Antibody Fv variants on the surface of a bacterial ferredoxin

The surface covered here belongs to a ferredoxin from the Bacteroidota/Chlorobiota group, one of a family of small iron-sulfur proteins that carry electrons. It combines acidic side chains, small hydrophobic patches and stretches of exposed backbone. The binder is an antibody Fv, with a heavy chain (HC) and a light chain (LC).

Target sequence: MALMITEECINCGACEPECPNTAIYEGGKNWTLFGETYAPLHDSLYYIVPDKCTECVGFHEEPQCAAVCPVDCCVADPNFPETQEELLAKKDSLEADKK

Starting binder sequence: VH: EVKLEESGGGLVQPGGSMKLSCAASGFTFSDRFMDWVRQSPEKGLEWVAEIKPKVSNYATNYAESVKGRFTISRDDSRSVVYLQMNNLKPEDTGIYYCTGRRLQYWGQGTTLTVSS VL: DIVLTQSPASLAVSLGQRATISCRASESLFSSRVDMLNWFQQKAGQPPKFLIYAADDLKSGVPARFSGSGSGTDFSLIIHPVEEDDTAVYFCQQHRGKTYTFGGGTKLEIK

In silico complex, binder last:
Amino acid sequence: MALMITEECINCGACEPECPNTAIYEGGKNWTLFGETYAPLHDSLYYIVPDKCTECVGFHEEPQCAAVCPVDCCVADPNFPETQEELLAKKDSLEADKK
Amino acid sequence: EVKLEESGGGLVQPGGSMKLSCAASGFTFSDRFMDWVRQSPEKGLEWVAEIKPKVSNYATNYAESVKGRFTISRDDSRSVVYLQMNNLKPEDTGIYYCTGRRLQYWGQGTTLTVSS
Amino acid sequence: DIVLTQSPASLAVSLGQRATISCRASESLFSSRVDMLNWFQQKAGQPPKFLIYAADDLKSGVPARFSGSGSGTDFSLIIHPVEEDDTAVYFCQQHRGKTYTFGGGTKLEIK
């Protein structure tokens, strides 16, 4: 299950550098994956790209964005349920993009 | 409206045990970090324990002064957080607050007195 | 644990004037692009009330006469203008590490 940033976000940017998959973007900024560029998922708040979020499975014991968020606004996205096995496969796929 | 209601405090002898409960409402409990914070005249405000949501694997952290003696737990289906306190000492005396969402939500507290 | 030292221990300020409360950390609270310091207000007989996130961001509903400043190890809470309702004890609190700590508190009285 990917994480998402809720409306309580204060735009502090603490979460962005902690993401091992570069899944977190500043509001209004386009995002990229596999060489393609996509429109921002939120115009004004930091956002998490579900296709790039592994919940930190394979990197850390817990989601690092949630661990550092000063306002507790990085939560599970109920619309993107994923198993541990699916998250590990996603990690392997995203590692191929980095090359 | 956010509400946190602690219960279970009271008088207990040194070496004894006590379990605190905190009933939560008015927010999505299962998404939030939950903490216990205590307060005494001698030590002021003292963070005690944290339990993280399911997406963070229910990970816990404890203040060094209570590690090994206290256990924080949660029941997301009932929106309740617990603090099991064992081998209590006089220095554990104080008001125990249930808190949520990185200490943004506070209950009214429940008083624990550890005395012979 | 990170030690937070508040000064002064108590402060008496006339209505309409400026109160400045200091919090010094034993090590930097800057991490992940933010200073991991919060401010709380506690009135007699009440639980603490959250005021400021990340050193200088006011929680919704907190009056604009409260402000926070500082970075790294040195932080201030500023109340200007001071009102009668501001009589309370004020605490800083850090959450940079896995363990969280509070300052010893500063009592503000209106005179």

Numbering runs sequentially along each chain. All structures and binding changes described here are computed predictions, and none has been confirmed by measurement. Each variant is compared with the parent sequence, meaning the best design so far, and replaces it only if it is predicted to bind better.

In the starting model, HC Arg32 and HC Lys52 form salt bridges with target Glu8 and Glu62, while LC Arg33 pairs with target Glu16. HC Arg102 reaches the backbone of target Ala66, Ala67 and Cys69. Hydrophobic contacts fill in between: HC Phe33 on target Ala66, HC Val55 on target Leu3 and Ala76, and LC Val34 on target Cys12 and Ala14.

The first variant carries LC His95→Phe, in CDR-L3. It comes out level with the parent sequence in the prediction, so the parent stays. His95 rests against target Pro70, and Phe95 does the same. One aromatic ring replaces another on a proline, which may be why little changes.

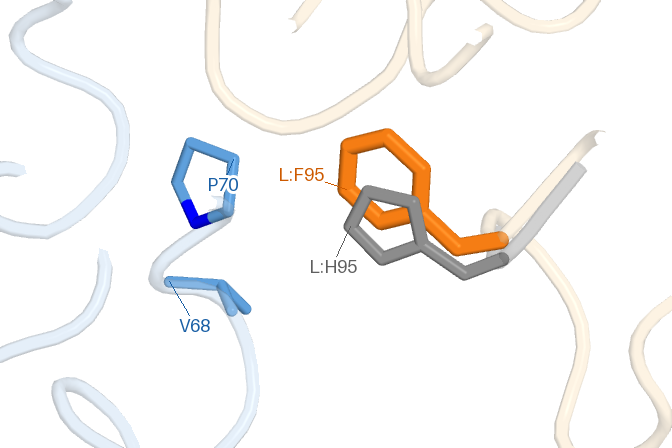
LC His95→Phe near target Val68 and Pro70, with the old side chain in gray, the new one in orange and the target's residues in blue. Only one of the repeated predictions is pictured each time, with dashes for its possible hydrogen bonds; the description keeps to bonds found in a majority of the models.

Next comes HC Asn57→His/Arg102→Phe, in CDR-H2 and CDR-H3. This variant is a much poorer predicted binder and is dropped. In the parent, the side chains of Asn57 and Arg102 hydrogen-bond to target backbone, Asn57 at Glu61 and Arg102 at Ala66, Ala67 and Cys69. The model finds no reliable placement for the variant, so its new contacts cannot be read. Phe cannot make the hydrogen bonds of Arg102, a likely part of the problem, but the two substitutions are not separated.

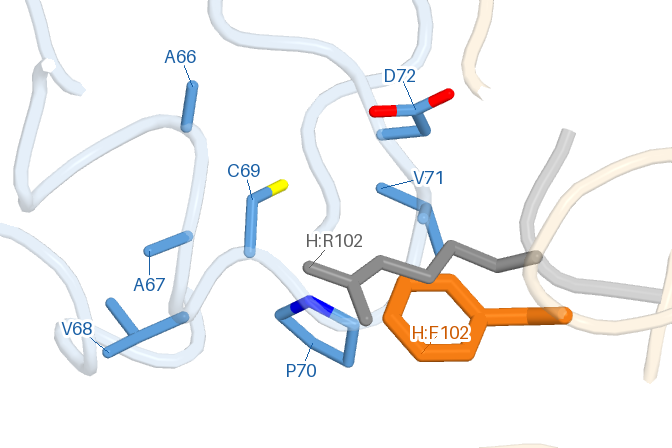
HC Arg102→Phe, with target Ala66, Ala67, Val68, Cys69, Pro70, Val71 and Asp72.

The following variant pairs HC Lys52→Arg with LC Val34→Ile, in CDR-H2 and CDR-L1. It is a better predicted binder, and both substitutions enter the parent sequence. Arg52 keeps the salt bridge to target Glu62 that Lys52 makes. Ile34 stays on target Cys12 and Ala14 and also touches Pro70. The larger hydrophobic side chain plausibly helps, though the pair does not show which substitution matters more.

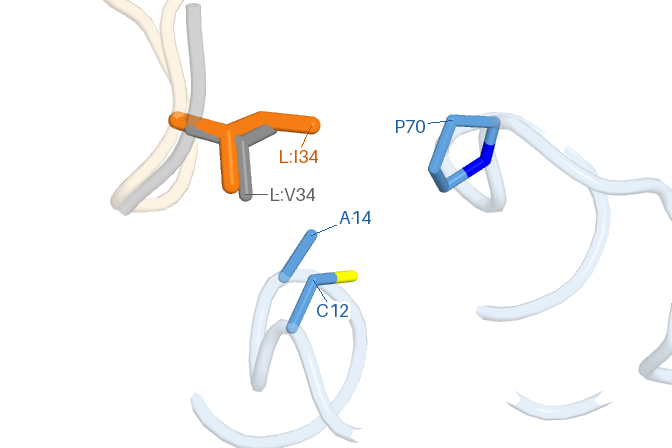
LC Val34→Ile beside target Cys12, Ala14 and Pro70.

HC Arg102→Gln/LC Arg33→Lys is tried next. Predicted binding is much weaker, and the parent sequence stands. Arg102 holds target backbone as before, and LC Arg33 pairs with target Glu16 while its side chain hydrogen-bonds to the backbone of Gly13. Again the model gives no trustworthy placement, so the fate of these contacts is unknown. Gln is shorter than Arg and uncharged, whereas Lys at LC 33 at least keeps the positive charge; the loss may therefore lie more with Gln102, but this variant cannot prove it.

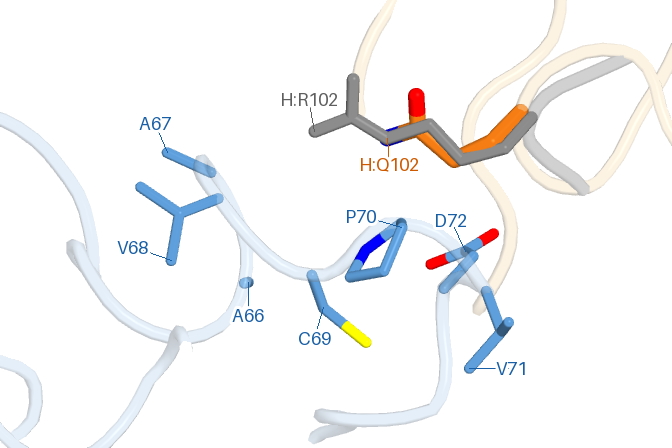
HC Arg102→Gln, laid onto the earlier design's pose, with target Ala66, Ala67, Val68, Cys69, Pro70, Val71 and Asp72.

HC Arg102→Lys now changes the same CDR-H3 position alone. This variant is predicted to stabilize the complex, and Lys102 joins the parent sequence. Its side chain keeps the hydrogen bonds to the backbone of target Ala66, Ala67 and Cys69 and still touches Asp72, while the contact with Pro70 disappears. A long, positively charged side chain appears to suit this site, and the contact with Pro70 seems dispensable.

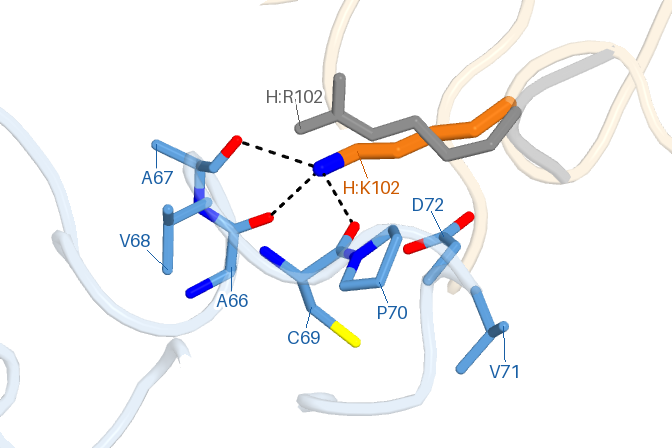
HC Arg102→Lys, with target Ala66, Ala67, Val68, Cys69, Pro70, Val71 and Asp72.

HC Val55→Ile/Gln104→Leu alters CDR-H2 and CDR-H3 together. It comes out ahead in the prediction, and both substitutions are carried forward. Ile55 keeps the contacts of Val55 with target Leu3 and Ala76 and adds Glu55. Leu104 gives up the hydrogen bond that Gln104 makes to the backbone of target Val71 and packs against that residue instead. Greater hydrophobic contact is a reasonable explanation, but the credit is shared.

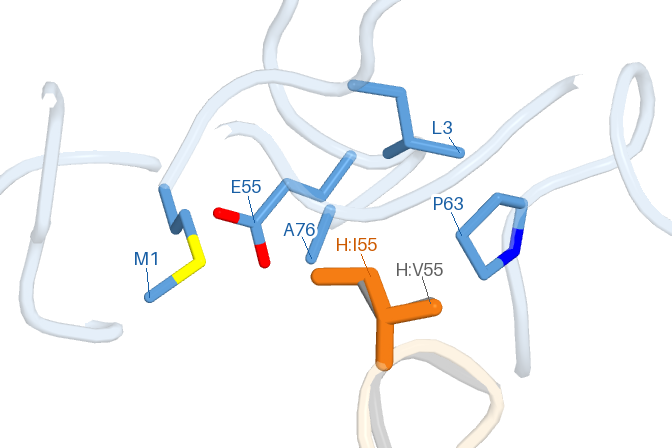
HC Val55→Ile, with target Met1, Leu3, Glu55, Pro63 and Ala76.

HC Phe33→Ile tests a CDR-H1 residue on its own. Predicted binding is far weaker, so Phe33 remains. Phe33 packs on target Ala66 and Asp72, and its backbone hydrogen-bonds to Asp72. Ile33 keeps that backbone bond but loses Ala66. Nearby, HC Arg52 loses its packing on target Glu62, and HC Lys102 loses its bond to the backbone of Ala66. The flat aromatic ring probably fills this spot better than a branched aliphatic chain.

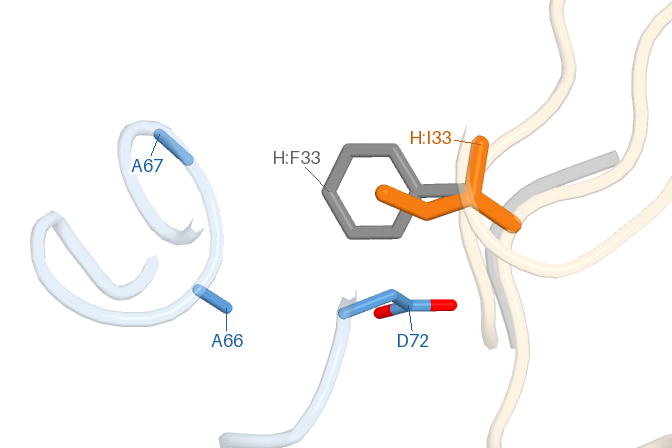
HC Phe33→Ile, with target Ala66, Ala67 and Asp72.

The same position returns in HC Phe33→Tyr/Arg101→Pro. This variant is expected to hurt binding badly, and the parent sequence is unchanged. Tyr33 keeps the ring's contacts and adds a side-chain hydrogen bond to the backbone of target Ala67. Pro101, in CDR-H3, still touches Asp72 but loses the salt bridge of Arg101 to target Glu8 and its bond to the backbone of Val71. Removing that positive charge is the more visible loss, yet Tyr33 cannot be cleared, since the two were not tried apart.

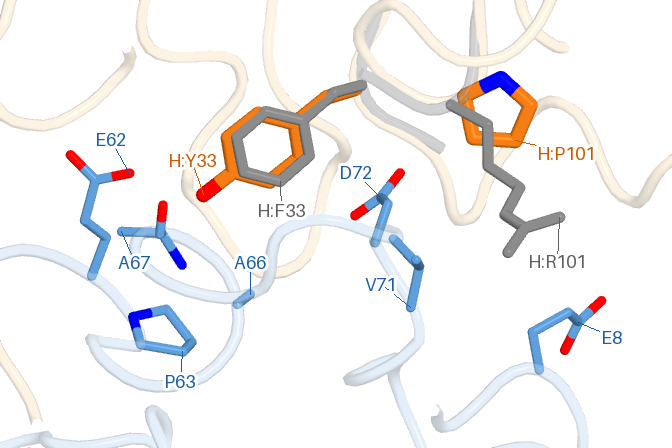
HC Phe33→Tyr/Arg101→Pro, with target Glu8, Glu62, Pro63, Ala66, Ala67, Val71 and Asp72.

HC Ser56→Asp places an acid in CDR-H2. It is a much poorer predicted binder and is not kept. Ser56 sits against target Glu62; Asp56 does too, and also reaches Pro63. The extra contact does not rescue it, probably because two negative charges now face each other.

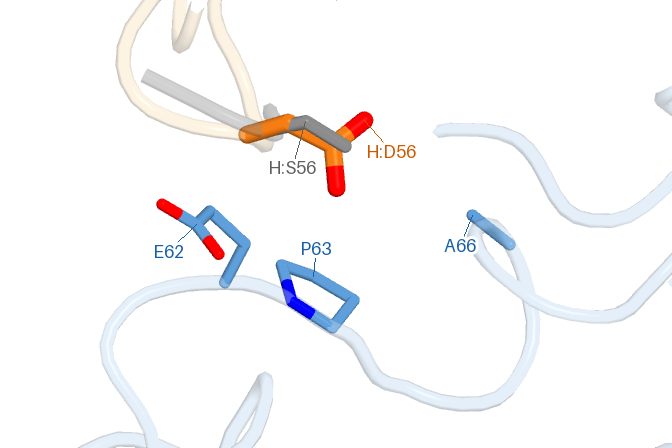
HC Ser56→Asp, with target Glu62, Pro63 and Ala66.

HC Arg32→Lys/LC Tyr53→Glu changes CDR-H1 and a light-chain framework residue. Predicted binding is weaker, and the parent sequence stays. Arg32 forms a salt bridge with target Glu8 and its side chain bonds to the backbone of Asp72; Lys32 keeps only faint contact with Asp72 and Val75. Tyr53 packs on target Ile10 and Val71, whereas Glu53 leaves both for Pro70. Losing an ion pair and an aromatic contact fits the result, but their shares are unknown.

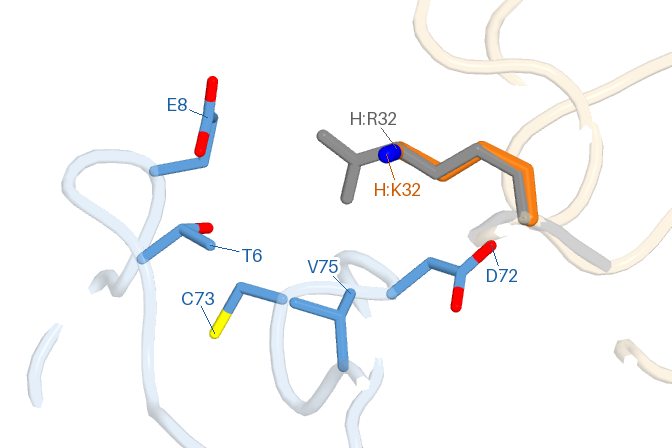
HC Arg32→Lys, with target Thr6, Glu8, Asp72, Cys73 and Val75.

HC Ile55→Ala/Lys102→Arg revisits two positions already changed. The variant falls behind in the prediction and is set aside. Ala55 keeps target Ala76 but loses Leu3 and Glu55, as expected of a much smaller side chain. Arg102 retains the three backbone bonds of Lys102 and regains Pro70. That regained contact brings no visible benefit, in line with the earlier preference for Lys, although the loss at position 55 is mixed in.

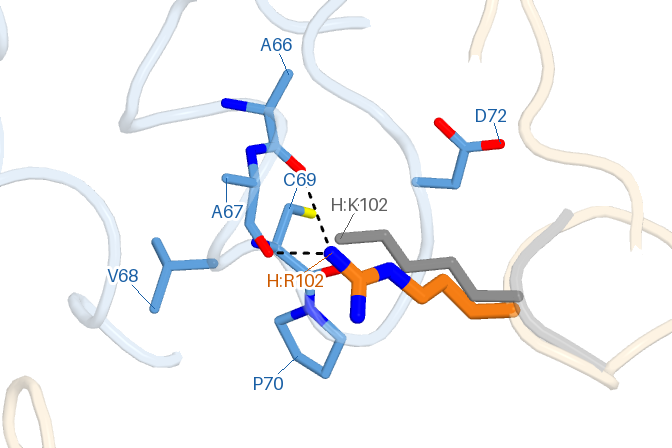
HC Lys102→Arg, with target Ala66, Ala67, Val68, Cys69, Pro70 and Asp72.

HC Asp31→Asn/Lys102→Asn follows, in CDR-H1 and CDR-H3. It is predicted to destabilize the complex strongly, and the parent sequence is retained. Asn31 packs on target Val75 just as Asp31 does. Asn102 touches Pro70 but keeps only the bond to the backbone of Cys69, losing those to Ala66 and Ala67. The short, uncharged side chain at 102 is the likelier cause, though not an isolated one.

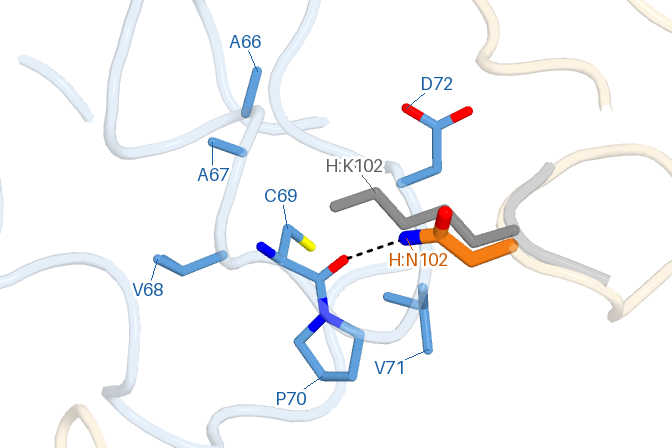
HC Lys102→Asn, with target Ala66, Ala67, Val68, Cys69, Pro70, Val71 and Asp72.

HC Arg52→Tyr/Tyr105→Lys is another paired variant. It is a poorer predicted binder, so Arg52 and Tyr105 stay. Tyr52 still packs on target Glu62 but has no charge to sustain the salt bridge of Arg52. Tyr105 has only a marginal contact with target Glu8, and Lys105 has no steady one. The lost ion pair is a plausible cause, with the contribution of Lys105 unresolved.

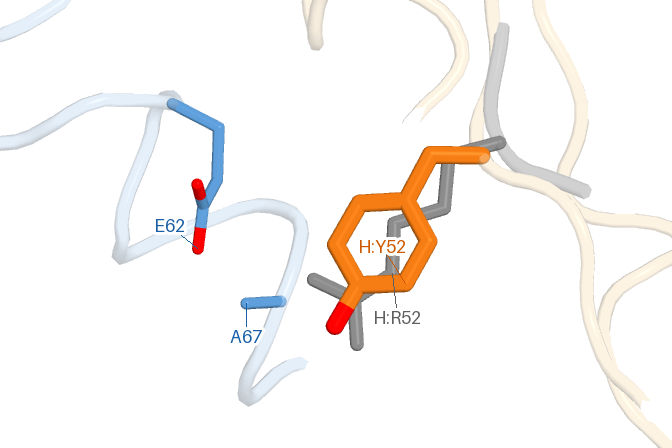
HC Arg52→Tyr, with target Glu62 and Ala67.

HC Ile55→Leu is a single substitution between side chains of similar size. Even so, it is expected to hurt, and Ile55 remains. Leu55 keeps target Leu3, Glu55 and Ala76 and adds Pro63, so the contacts do not explain the result. They show instead that touching more residues does not guarantee a better prediction.

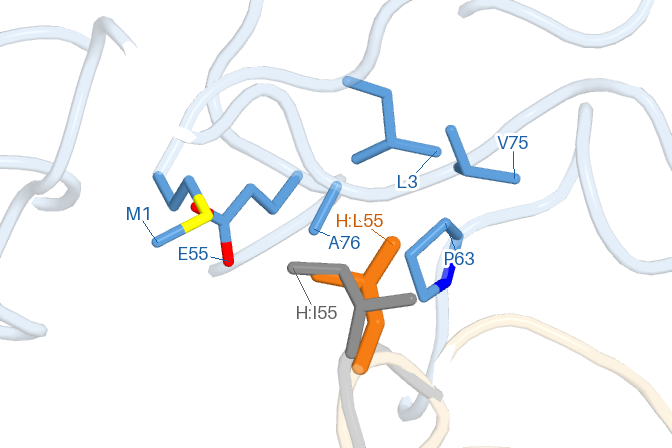
HC Ile55→Leu, with target Met1, Leu3, Glu55, Pro63, Val75 and Ala76.

The last variant, HC Ile55→Val/LC Ile34→Val, shortens two isoleucines at once. Predicted binding is weaker, and the parent sequence holds. Val55 loses target Glu55, and Val34 loses Pro70. The smaller hydrophobic side chains probably fill their sites less well, but the pair cannot say which one matters more.

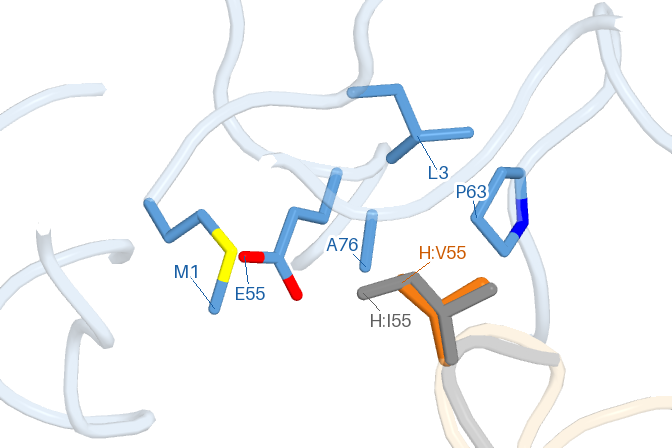
HC Ile55→Val, with target Met1, Leu3, Glu55, Pro63 and Ala76.

The overall best design therefore carries HC Lys52→Arg/Val55→Ile/Arg102→Lys/Gln104→Leu and LC Val34→Ile, and is a far better predicted binder than the starting one.

Final binder sequence: VH: EVKLEESGGGLVQPGGSMKLSCAASGFTFSDRFMDWVRQSPEKGLEWVAEIRPKISNYATNYAESVKGRFTISRDDSRSVVYLQMNNLKPEDTGIYYCTGRKLLYWGQGTTLTVSS VL: DIVLTQSPASLAVSLGQRATISCRASESLFSSRIDMLNWFQQKAGQPPKFLIYAADDLKSGVPARFSGSGSGTDFSLIIHPVEEDDTAVYFCQQHRGKTYTFGGGTKLEIK

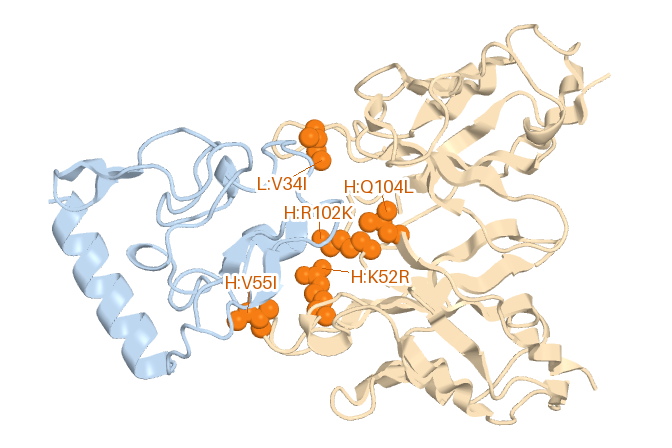
The whole final complex, with the target in pale blue, the binder in pale orange and the side chains that differ from the start as orange spheres.

What this target wants, according to the predictions, begins with positive charge facing its acids. HC Arg32 and HC Arg101 pair with target Glu8, HC Arg52 with Glu62 and LC Arg33 with Glu16. Variants that alter these positions all fall behind, except the charge-preserving Lys52→Arg, but each was tested alongside another substitution. A negative charge at HC 56, beside Glu62, is the clearest thing to avoid.

HC 102 needs a long, positively charged side chain that reaches the backbone of target Ala66, Ala67 and Cys69. Lys is favored over Arg, while Phe, Gln and Asn appear only in variants that do much worse.

HC 33 calls for an aromatic ring against target Ala66: Phe is clearly favored over Ile, and Tyr remains unsettled. At HC 55, Ile is favored over Leu, and probably over Val and Ala, against target Leu3 and Ala76. Ile at LC 34 and Leu at HC 104 look favorable beside target Pro70 and Val71, though neither was tested alone. LC 95 tolerates either His or Phe on Pro70. Across the whole surface, the predictions favor keeping the charge pairs and backbone bonds, and filling the small hydrophobic sites with side chains of fitting shape rather than simply adding contacts.